The target is a YlbF family regulator from Bacillota.

Target sequence: MENSYREVLKEVDHLVAIIEQSEEYQTYRSLEDKMFQNKELMRVIREIKKKEQELAKKEQFGTSSEKEKKEFQELIAKLEEFPIYQEYQIRQEELNDQFQTILATLNHYFDNK

Starting binder: SPSLVERILAVLRRIFRIMEKSVERSTGSKRKYKSSYELIEEFAKVMGRSVEDVISVIRDALSRLAIFIEEILRSQ

A model of the two together, with the target as the first chain:
């Protein structure tokens, strides 16, 4: 009977569950939800995405202007002034750092002969 | 309470402990391994599985973790 192999499979599934259930990940998702509920913040985000698409198209054809690029940067600066967005960025960076550490650790265990 | 990294490491240690005990039970001897890969090879042999079968399980978990990372980065 391959009980040890099945036990390993169970523990591997546990790795993913630990992340999904973690306070760190749940806090990040909660902040994301709060951002989606902020109408002014979402308006700014949508405007940024629209402008980004317009600039990308114009850069492809070499027709973008310094004024348009400055306007885009001013929108980014406005977004970064929102307190909920500032908190979201902090939590995102913290979670990303932890995930990068986890991924590096896993690669070390399984790529290092 | 333990951090996310610490909890993941605890699970990894449990996985390798399961492998070590399984090999010890099958071979009757306690062995020192030079690397995690060497232990995986002996565990696969004892289980009647290819090394690729055992590694693919863990590679799948790595892929699922990579999806979480990608989701976080895309939210920018």
């Amino acid at each position: 009977m391959e009980n040890s192999y099945r036990e390993v499979l169970k523990e591997v599934d546990h790795l993913v569950a630990i992340i999904e259930q973690s306070e760190e990940y749940q806090t990040y998702r909660s902040l994301e939800d709060k951002m989606f509920q902020n109408k002014e913040l979402m308006r700014v985000i949508r405007e940024i995405k629209k402008k980004e698409q317009e600039l990308a198209k114009k850069e492809q054809f070499g027709t973008s202007s310094e004024k348009e690029k400055k306007e885009f940067q001013e929108l980014i600066a406005k977004l970064e002034e929102f307190p909920i967005y500032q908190e979201y960025q902090i939590r995102q960076e913290e979670l990303n750092d932890q995930f990068q550490t986890i991924l590096a650790t896993l690669n070390h265990y399984f790529d290092n002969k | 309470s333990p951090s996310l990294v610490e909890r993941i490491l605890a699970v990894l240690r449990r996985i390798f402990r399961i492998m070590e005990k399984s090999v010890e039970r099958s071979t009757g001897s306690k062995r020192k391994y030079k690397s995690s890969y060497e232990l995986i090879e002996e565990f696969a042999k004892v289980m009647g599985r290819s090394v690729e079968d055992v590694i693919s399980v863990i590679r799948d978990a790595l892929s699922r973790l990579a999806i979480f990372i990608e989701e976080i980065l895309r939210s920018q």

All structures and binding outcomes here are computed predictions, not measurements.

## Trial 1: positions 4 and 68

The binder takes leucine 4 to glutamate and phenylalanine 68 to leucine. Leu4, in the first helix, rests on target Ile18, Ile19 and Phe99, with a backbone hydrogen bond to Glu24. Phe68, in the tail, covers target Ile19 and Tyr25.

This variant's predicted hold on the target is far weaker, and no reliable pose emerges. A charge probably suits this greasy patch poorly, though the lost ring could also matter. The starting design remains the baseline.

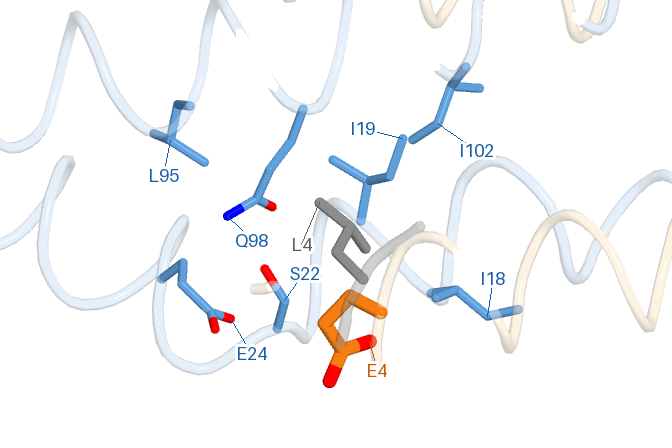
Leucine 4 to glutamate near target Ile18, Ile19 and Glu24, with the old side chain gray, the new one orange and target residues blue. These views use one predicted model apiece and draw its polar contacts as dashes; the description keeps to bonds found in a majority of the models.

## Trial 2: positions 11 and 49

The mutations are valine 11 to leucine and arginine 49 to tryptophan. Val11, in the binder's first helix, meets target Glu11, Leu15 and Ile18. Arg49, in a loop, forms a salt bridge with target Glu2 and leans on Tyr5.

The pair is expected to lower affinity sharply and is dropped. The binder cannot be placed with confidence, so crowding by either larger residue is only a guess.

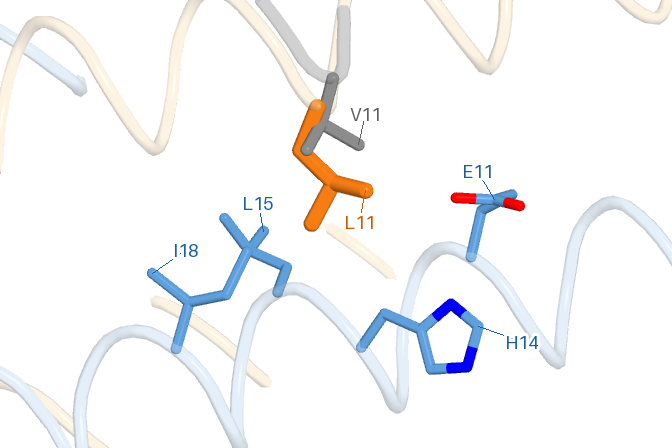
Valine 11 to leucine beside target Glu11, His14, Leu15 and Ile18.

## Trial 3: positions 12 and 18

The binder's first helix takes leucine 12 to isoleucine and isoleucine 18 to tyrosine. Leu12 touches target Leu106 and Tyr109, while Ile18 lies against target Ser4, Glu7 and Val8.

The predicted effect on binding is detrimental, so the baseline stays. Ile12 keeps only target Tyr109, Tyr18 keeps only target Glu7, and binder Phe43 loses target Val8. Both new shapes seem to fit the target's nonpolar surface less closely.

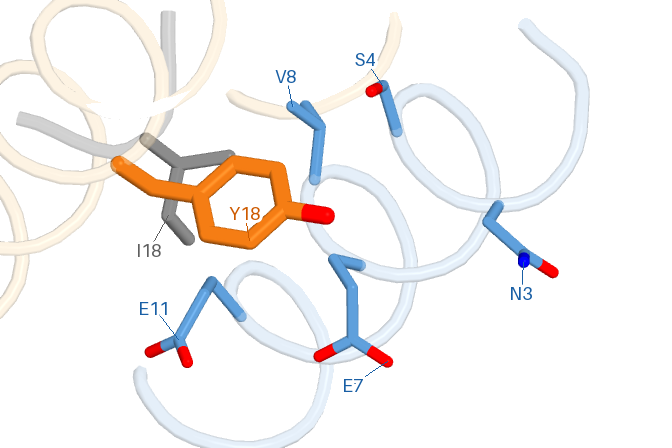
Isoleucine 18 to tyrosine near target Ser4, Glu7, Val8 and Glu11.

## Trial 4: positions 37 and 43

The binder's second helix receives tyrosine 37 to arginine and phenylalanine 43 to leucine. Tyr37 touches the target's last residue, Lys113, and Phe43 covers target Ser4, Tyr5 and Val8.

This variant is predicted to bind far more weakly than the baseline and is set aside. It yields no dependable pose. Leucine may leave a gap where the broad phenylalanine ring sits, but the mutations are not separated here.

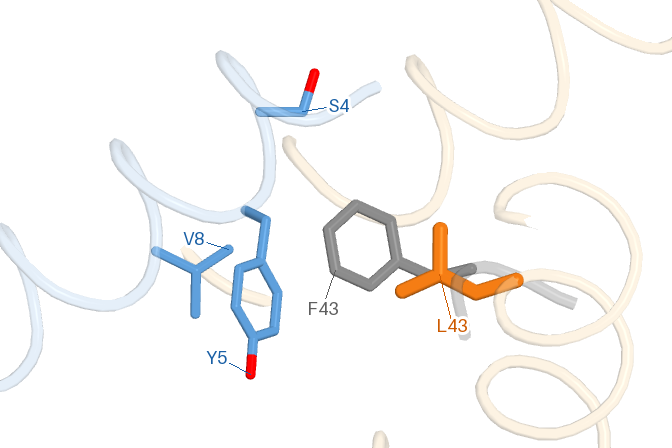
Phenylalanine 43 to leucine beside target Ser4, Tyr5 and Val8.

## Trial 5: positions 19 and 35

The binder takes methionine 19 to isoleucine and serine 35 to arginine. Met19, in the first helix, contacts target Val8, while Ser35, in a loop, grazes target Asn112 and Lys113.

What the pair produces in the model is weaker binding, and it is not kept. Ile19 scarcely reaches target Val8, and Arg35 finds no lasting partner. Binder Leu4 and Arg7 also lose their hydrogen bond and salt bridge to target Glu24, suggesting that the first helix shifts.

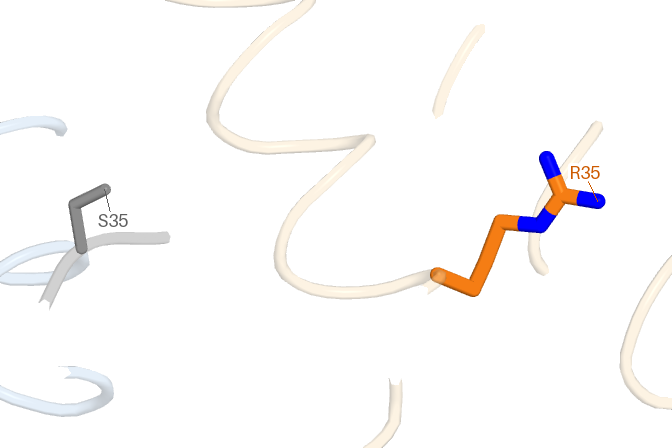
Serine 35 to arginine, with the old binder laid onto the new pose and no target residue close enough to draw.

## Trial 6: positions 47 and 67

The mutations are methionine 47 to glutamate and isoleucine 67 to proline. Met47, in the binder's second helix, touches target Ser4 and Tyr5. Ile67, just past the third helix, has no consistent target contact.

The modelled hold on the target is stronger, and this variant becomes the baseline. Glu47 stays against target Tyr5, Pro67 makes no steady contact, and binder Leu12 gains target Leu15. Proline might steady the tail by restricting its backbone, but the contacts do not clearly explain the gain.

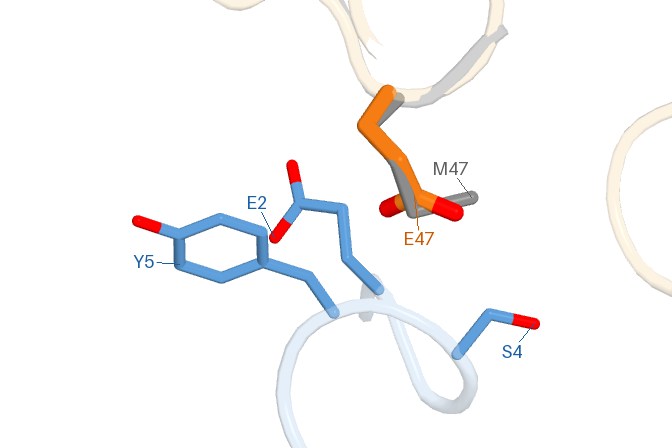
Methionine 47 to glutamate near target Glu2, Ser4 and Tyr5, with the old binder laid onto the new pose.

## Trial 7: positions 61 and 71

The binder takes alanine 61 to leucine and glutamate 71 to alanine. Ala61, in the third helix, brushes target Val12 and Val16, and Glu71, in the tail, brushes target Glu32.

These mutations are expected to lower affinity and are dropped. Leu61 reaches target Leu15 and Leu106, and Ala71 skims target Tyr28. However, binder Arg14 and Tyr37 lose hydrogen bonds to target His14 and Tyr109, respectively. Extra bulk in the middle of the interface may unseat its edges.

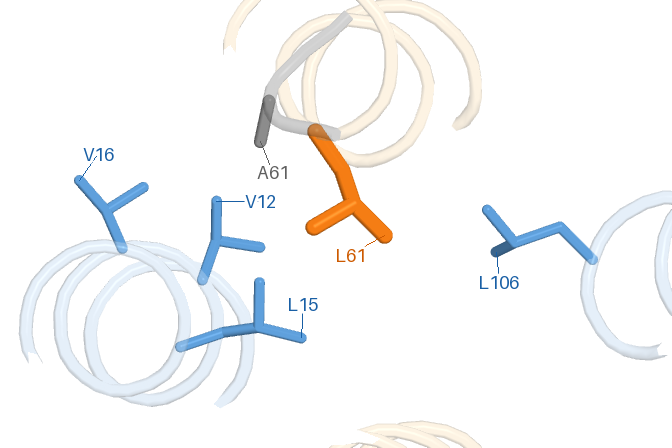
Alanine 61 to leucine among target Val12, Leu15, Val16 and Leu106.

## Trial 8: positions 7, 16 and 37

The mutations are arginine 7 to methionine, phenylalanine 16 to leucine and tyrosine 37 to asparagine. In the binder's first helix, Arg7 touches target Ile18 and Phe16 touches target Tyr109. Binder Tyr37 now lies along target Phe110, Asp111 and Asn112, with a backbone-to-backbone hydrogen bond to Tyr109.

The computed effect on binding is unfavorable, and the baseline stands. Met7 and Leu16 keep their partners, but Asn37 loses the hydrogen bond and only grazes target Phe110 and Asp111. A looser grip on the target's C-terminal end is a plausible cause.

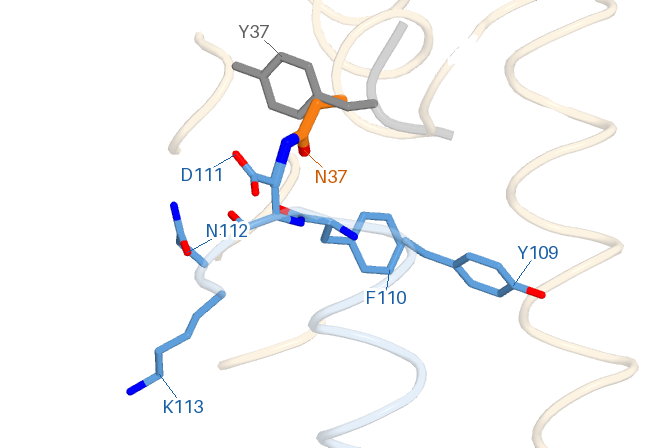
Tyrosine 37 to asparagine beside target Tyr109 through Lys113.

## Trial 9: positions 8 and 11

The binder's first helix takes isoleucine 8 to valine and valine 11 to alanine. Ile8 sits among target Leu15, Ile18, Ile19 and Ile102, and Val11 touches target Glu11 and Leu15.

This variant is predicted to bind more strongly than the baseline, which it replaces. Binder Val8 gives up only target Ile18, and Ala11 retains target Leu15. Further along, binder Ile15, Ile18 and Met19 gain target Val12, Glu11 and Val8, respectively. Smaller side chains may let the helix settle closer, consistent with the poor result for the variant carrying Leu11.

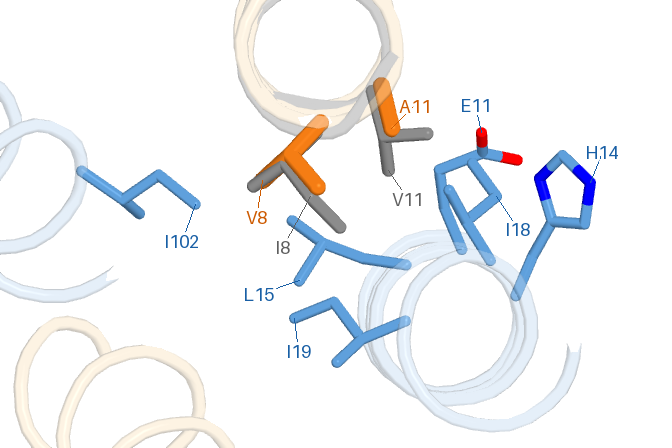
Isoleucine 8 to valine and valine 11 to alanine near target Glu11, Leu15, Ile18, Ile19 and Ile102.

## Trial 10: positions 62, 65 and 75

The mutations are leucine 62 to isoleucine, leucine 65 to arginine and serine 75 to asparagine. In the binder's third helix, Leu62 contacts target Leu15, Leu103 and Leu106, and Leu65 contacts target Ile19, Glu20 and Phe99. Ser75, in the tail, grazes target Lys49.

The predicted result is tighter binding, and all three are carried forward. Ile62 adds target Phe99 and Ile102. Arg65 stretches over target Val16, Ile19, Tyr25 and Phe99 and forms a salt bridge with Glu20, so its long stem plausibly replaces leucine while its tip pairs with the acid. Asn75 has no lasting contact, and binder Pro67 gains target Tyr28 and Leu95. No single mutation can be credited.

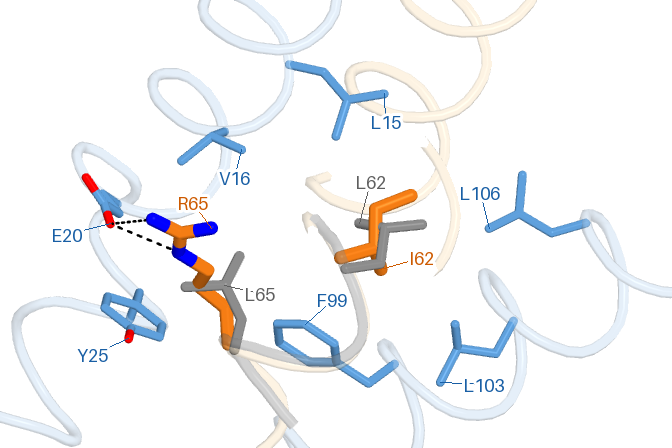
Leucine 62 to isoleucine and leucine 65 to arginine near target Leu15, Glu20, Tyr25, Phe99 and Leu106.

## Trial 11: positions 35 and 37

The binder takes serine 35 to proline and tyrosine 37 to valine. Ser35 skims target Lys113, and Tyr37 holds the target's Tyr109 to Asn112 stretch.

The predicted hold on the target is essentially unchanged, as is the baseline. Pro35 meets target Tyr109, while Val37 keeps the backbone bond to Tyr109 and the contact with Phe110. Asparagine preserves neither well, so these may matter more than the ring.

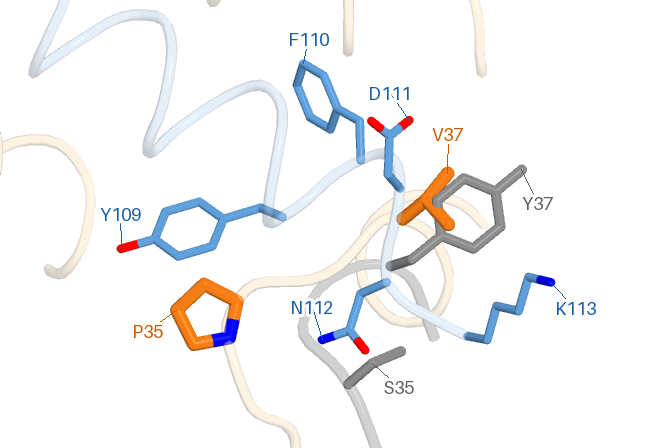
Tyrosine 37 to valine and serine 35 to proline beside target Tyr109 through Lys113.

## Trial 12: positions 14 and 16

The binder's first helix receives arginine 14 to threonine and phenylalanine 16 to isoleucine. Arg14 forms a salt bridge with target Glu11 and a hydrogen bond with His14. Phe16 touches target Tyr109.

The pair is expected to leave affinity about intact and is not adopted. Thr14 still touches target Glu11 but makes neither polar bond, and Ile16 loses steady contact. These interactions appear dispensable, unless small gains elsewhere offset them.

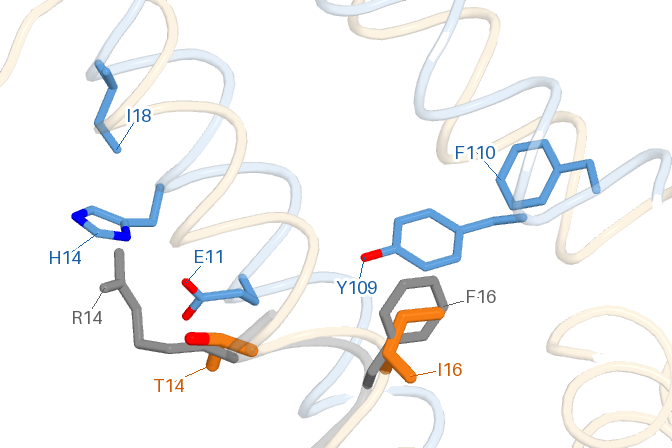
Arginine 14 to threonine and phenylalanine 16 to isoleucine near target Glu11, His14, Tyr109 and Phe110.

## Trial 13: positions 18 and 22

The mutations, both in the binder's first helix, are isoleucine 18 to valine and serine 22 to alanine. Ile18 touches target Glu7, Val8 and Glu11, and Ser22 hydrogen-bonds to target Ser4.

The modelled effect on binding is neutral, so the baseline stays. Val18 keeps the same partners, suggesting that a compact branched residue fits better than tyrosine here. Ala22 loses the hydrogen bond at little apparent cost.

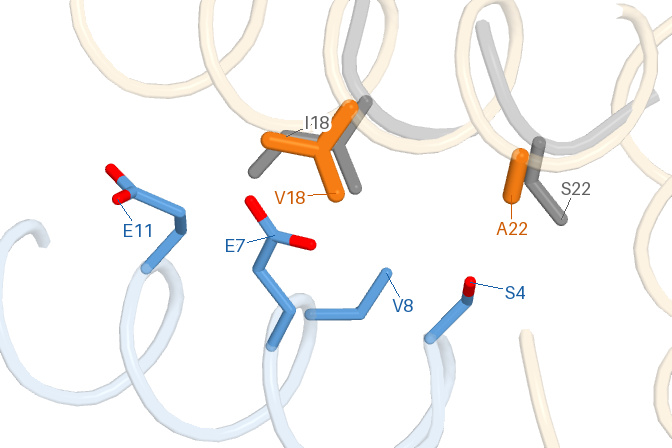
Isoleucine 18 to valine and serine 22 to alanine beside target Ser4, Glu7, Val8 and Glu11.

## Trial 14: positions 37 and 63

The binder takes tyrosine 37 to arginine and serine 63 to valine. Tyr37 lies along target Tyr109 to Asn112, and Ser63, in the third helix, brushes target Leu103.

This variant is expected to bind on par with the baseline and is not kept. Arg37 preserves the backbone bond and packing on target Phe110, adding a hydrogen bond to that residue's backbone. Val63 rests on target Leu103. Tolerance of Arg37 points toward the loss of binder Phe43 as the problem in trial 4, although the baselines differ.

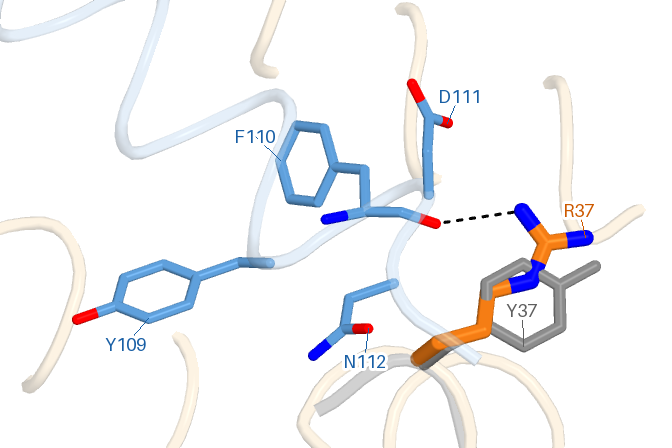
Tyrosine 37 to arginine beside target Tyr109, Phe110, Asp111 and Asn112.

## Trial 15: positions 47 and 49

The mutations are glutamate 47 to tyrosine and arginine 49 to leucine. Binder Glu47 touches target Ser4 and Tyr5 and hydrogen-bonds to the Tyr5 backbone. Binder Arg49 also leans on Tyr5.

What the pair produces is essentially unaltered predicted binding, and the baseline holds. Tyr47 touches target Met1 and hydrogen-bonds to Ser4, while Leu49 stays on target Tyr5. Neither charge seems necessary.

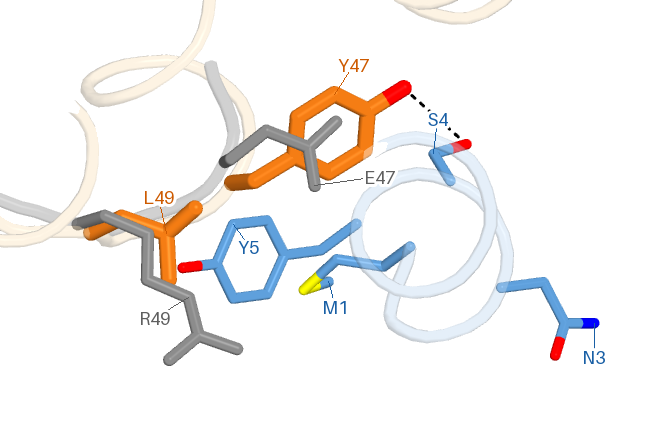
Glutamate 47 to tyrosine and arginine 49 to leucine near target Met1, Asn3, Ser4 and Tyr5.

## Trial 16: positions 47 and 59

The binder takes glutamate 47 to aspartate and arginine 59 to leucine. Glu47 sits against target Ser4 and Tyr5, and Arg59, in the third helix, touches target Phe110.

The computed hold on the target is about the same, and the pair is not adopted. The shorter Asp47 only grazes target Met1 and Tyr5, while Leu59 touches target Leu106 as well as Phe110. Either both changes matter little or they cancel.

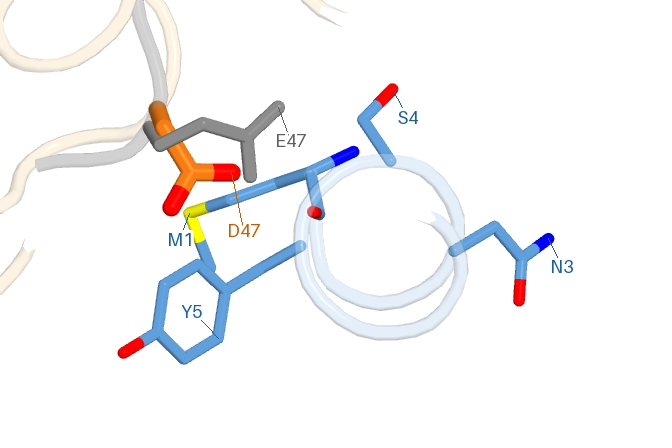
Glutamate 47 to aspartate near target Met1, Asn3, Ser4 and Tyr5.

## What the target wants

The best design comes from trial 10 and carries the mutations of trials 6, 9 and 10. Its interface is modelled with confidence, and its predicted binding is far stronger than the starting binder's.

Final binder: SPSLVERVLAALRRIFRIMEKSVERSTGSKRKYKSSYELIEEFAKVEGRSVEDVISVIRDAISRRAPFIEEILRNQ

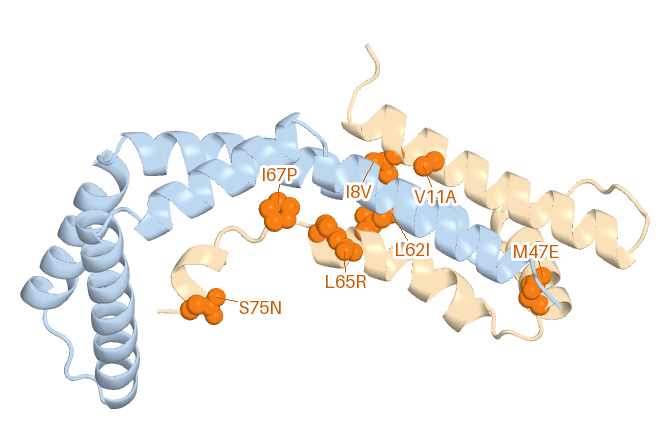
The whole final complex, with the target pale blue, the binder pale orange and side chains that differ from the start as orange spheres.

The predictions favor close nonpolar packing on target Leu15, Ile19, Phe99, Ile102 and Leu106, supplied by binder Val8, Ala11, Leu12 and Ile62, with Leu4 on target Ile18. They favor small residues at binder positions 11 and 61, a compact branched one at 18, and phenylalanine at 43 over target Tyr5 and Val8. The best design also pairs binder Arg65 with target Glu20 and places Pro67 against target Tyr28 and Leu95.

Binder position 37 accepts tyrosine, valine or arginine, each keeping the backbone bond to target Tyr109 and packing on Phe110. Positions 14, 22, 47 and 59 look permissive. The predictions argue against a charge at binder position 4, added bulk at 11, 18 or 61, a smaller residue at 43 and asparagine at 37. Every trial combines mutations, so these individual preferences remain inferences.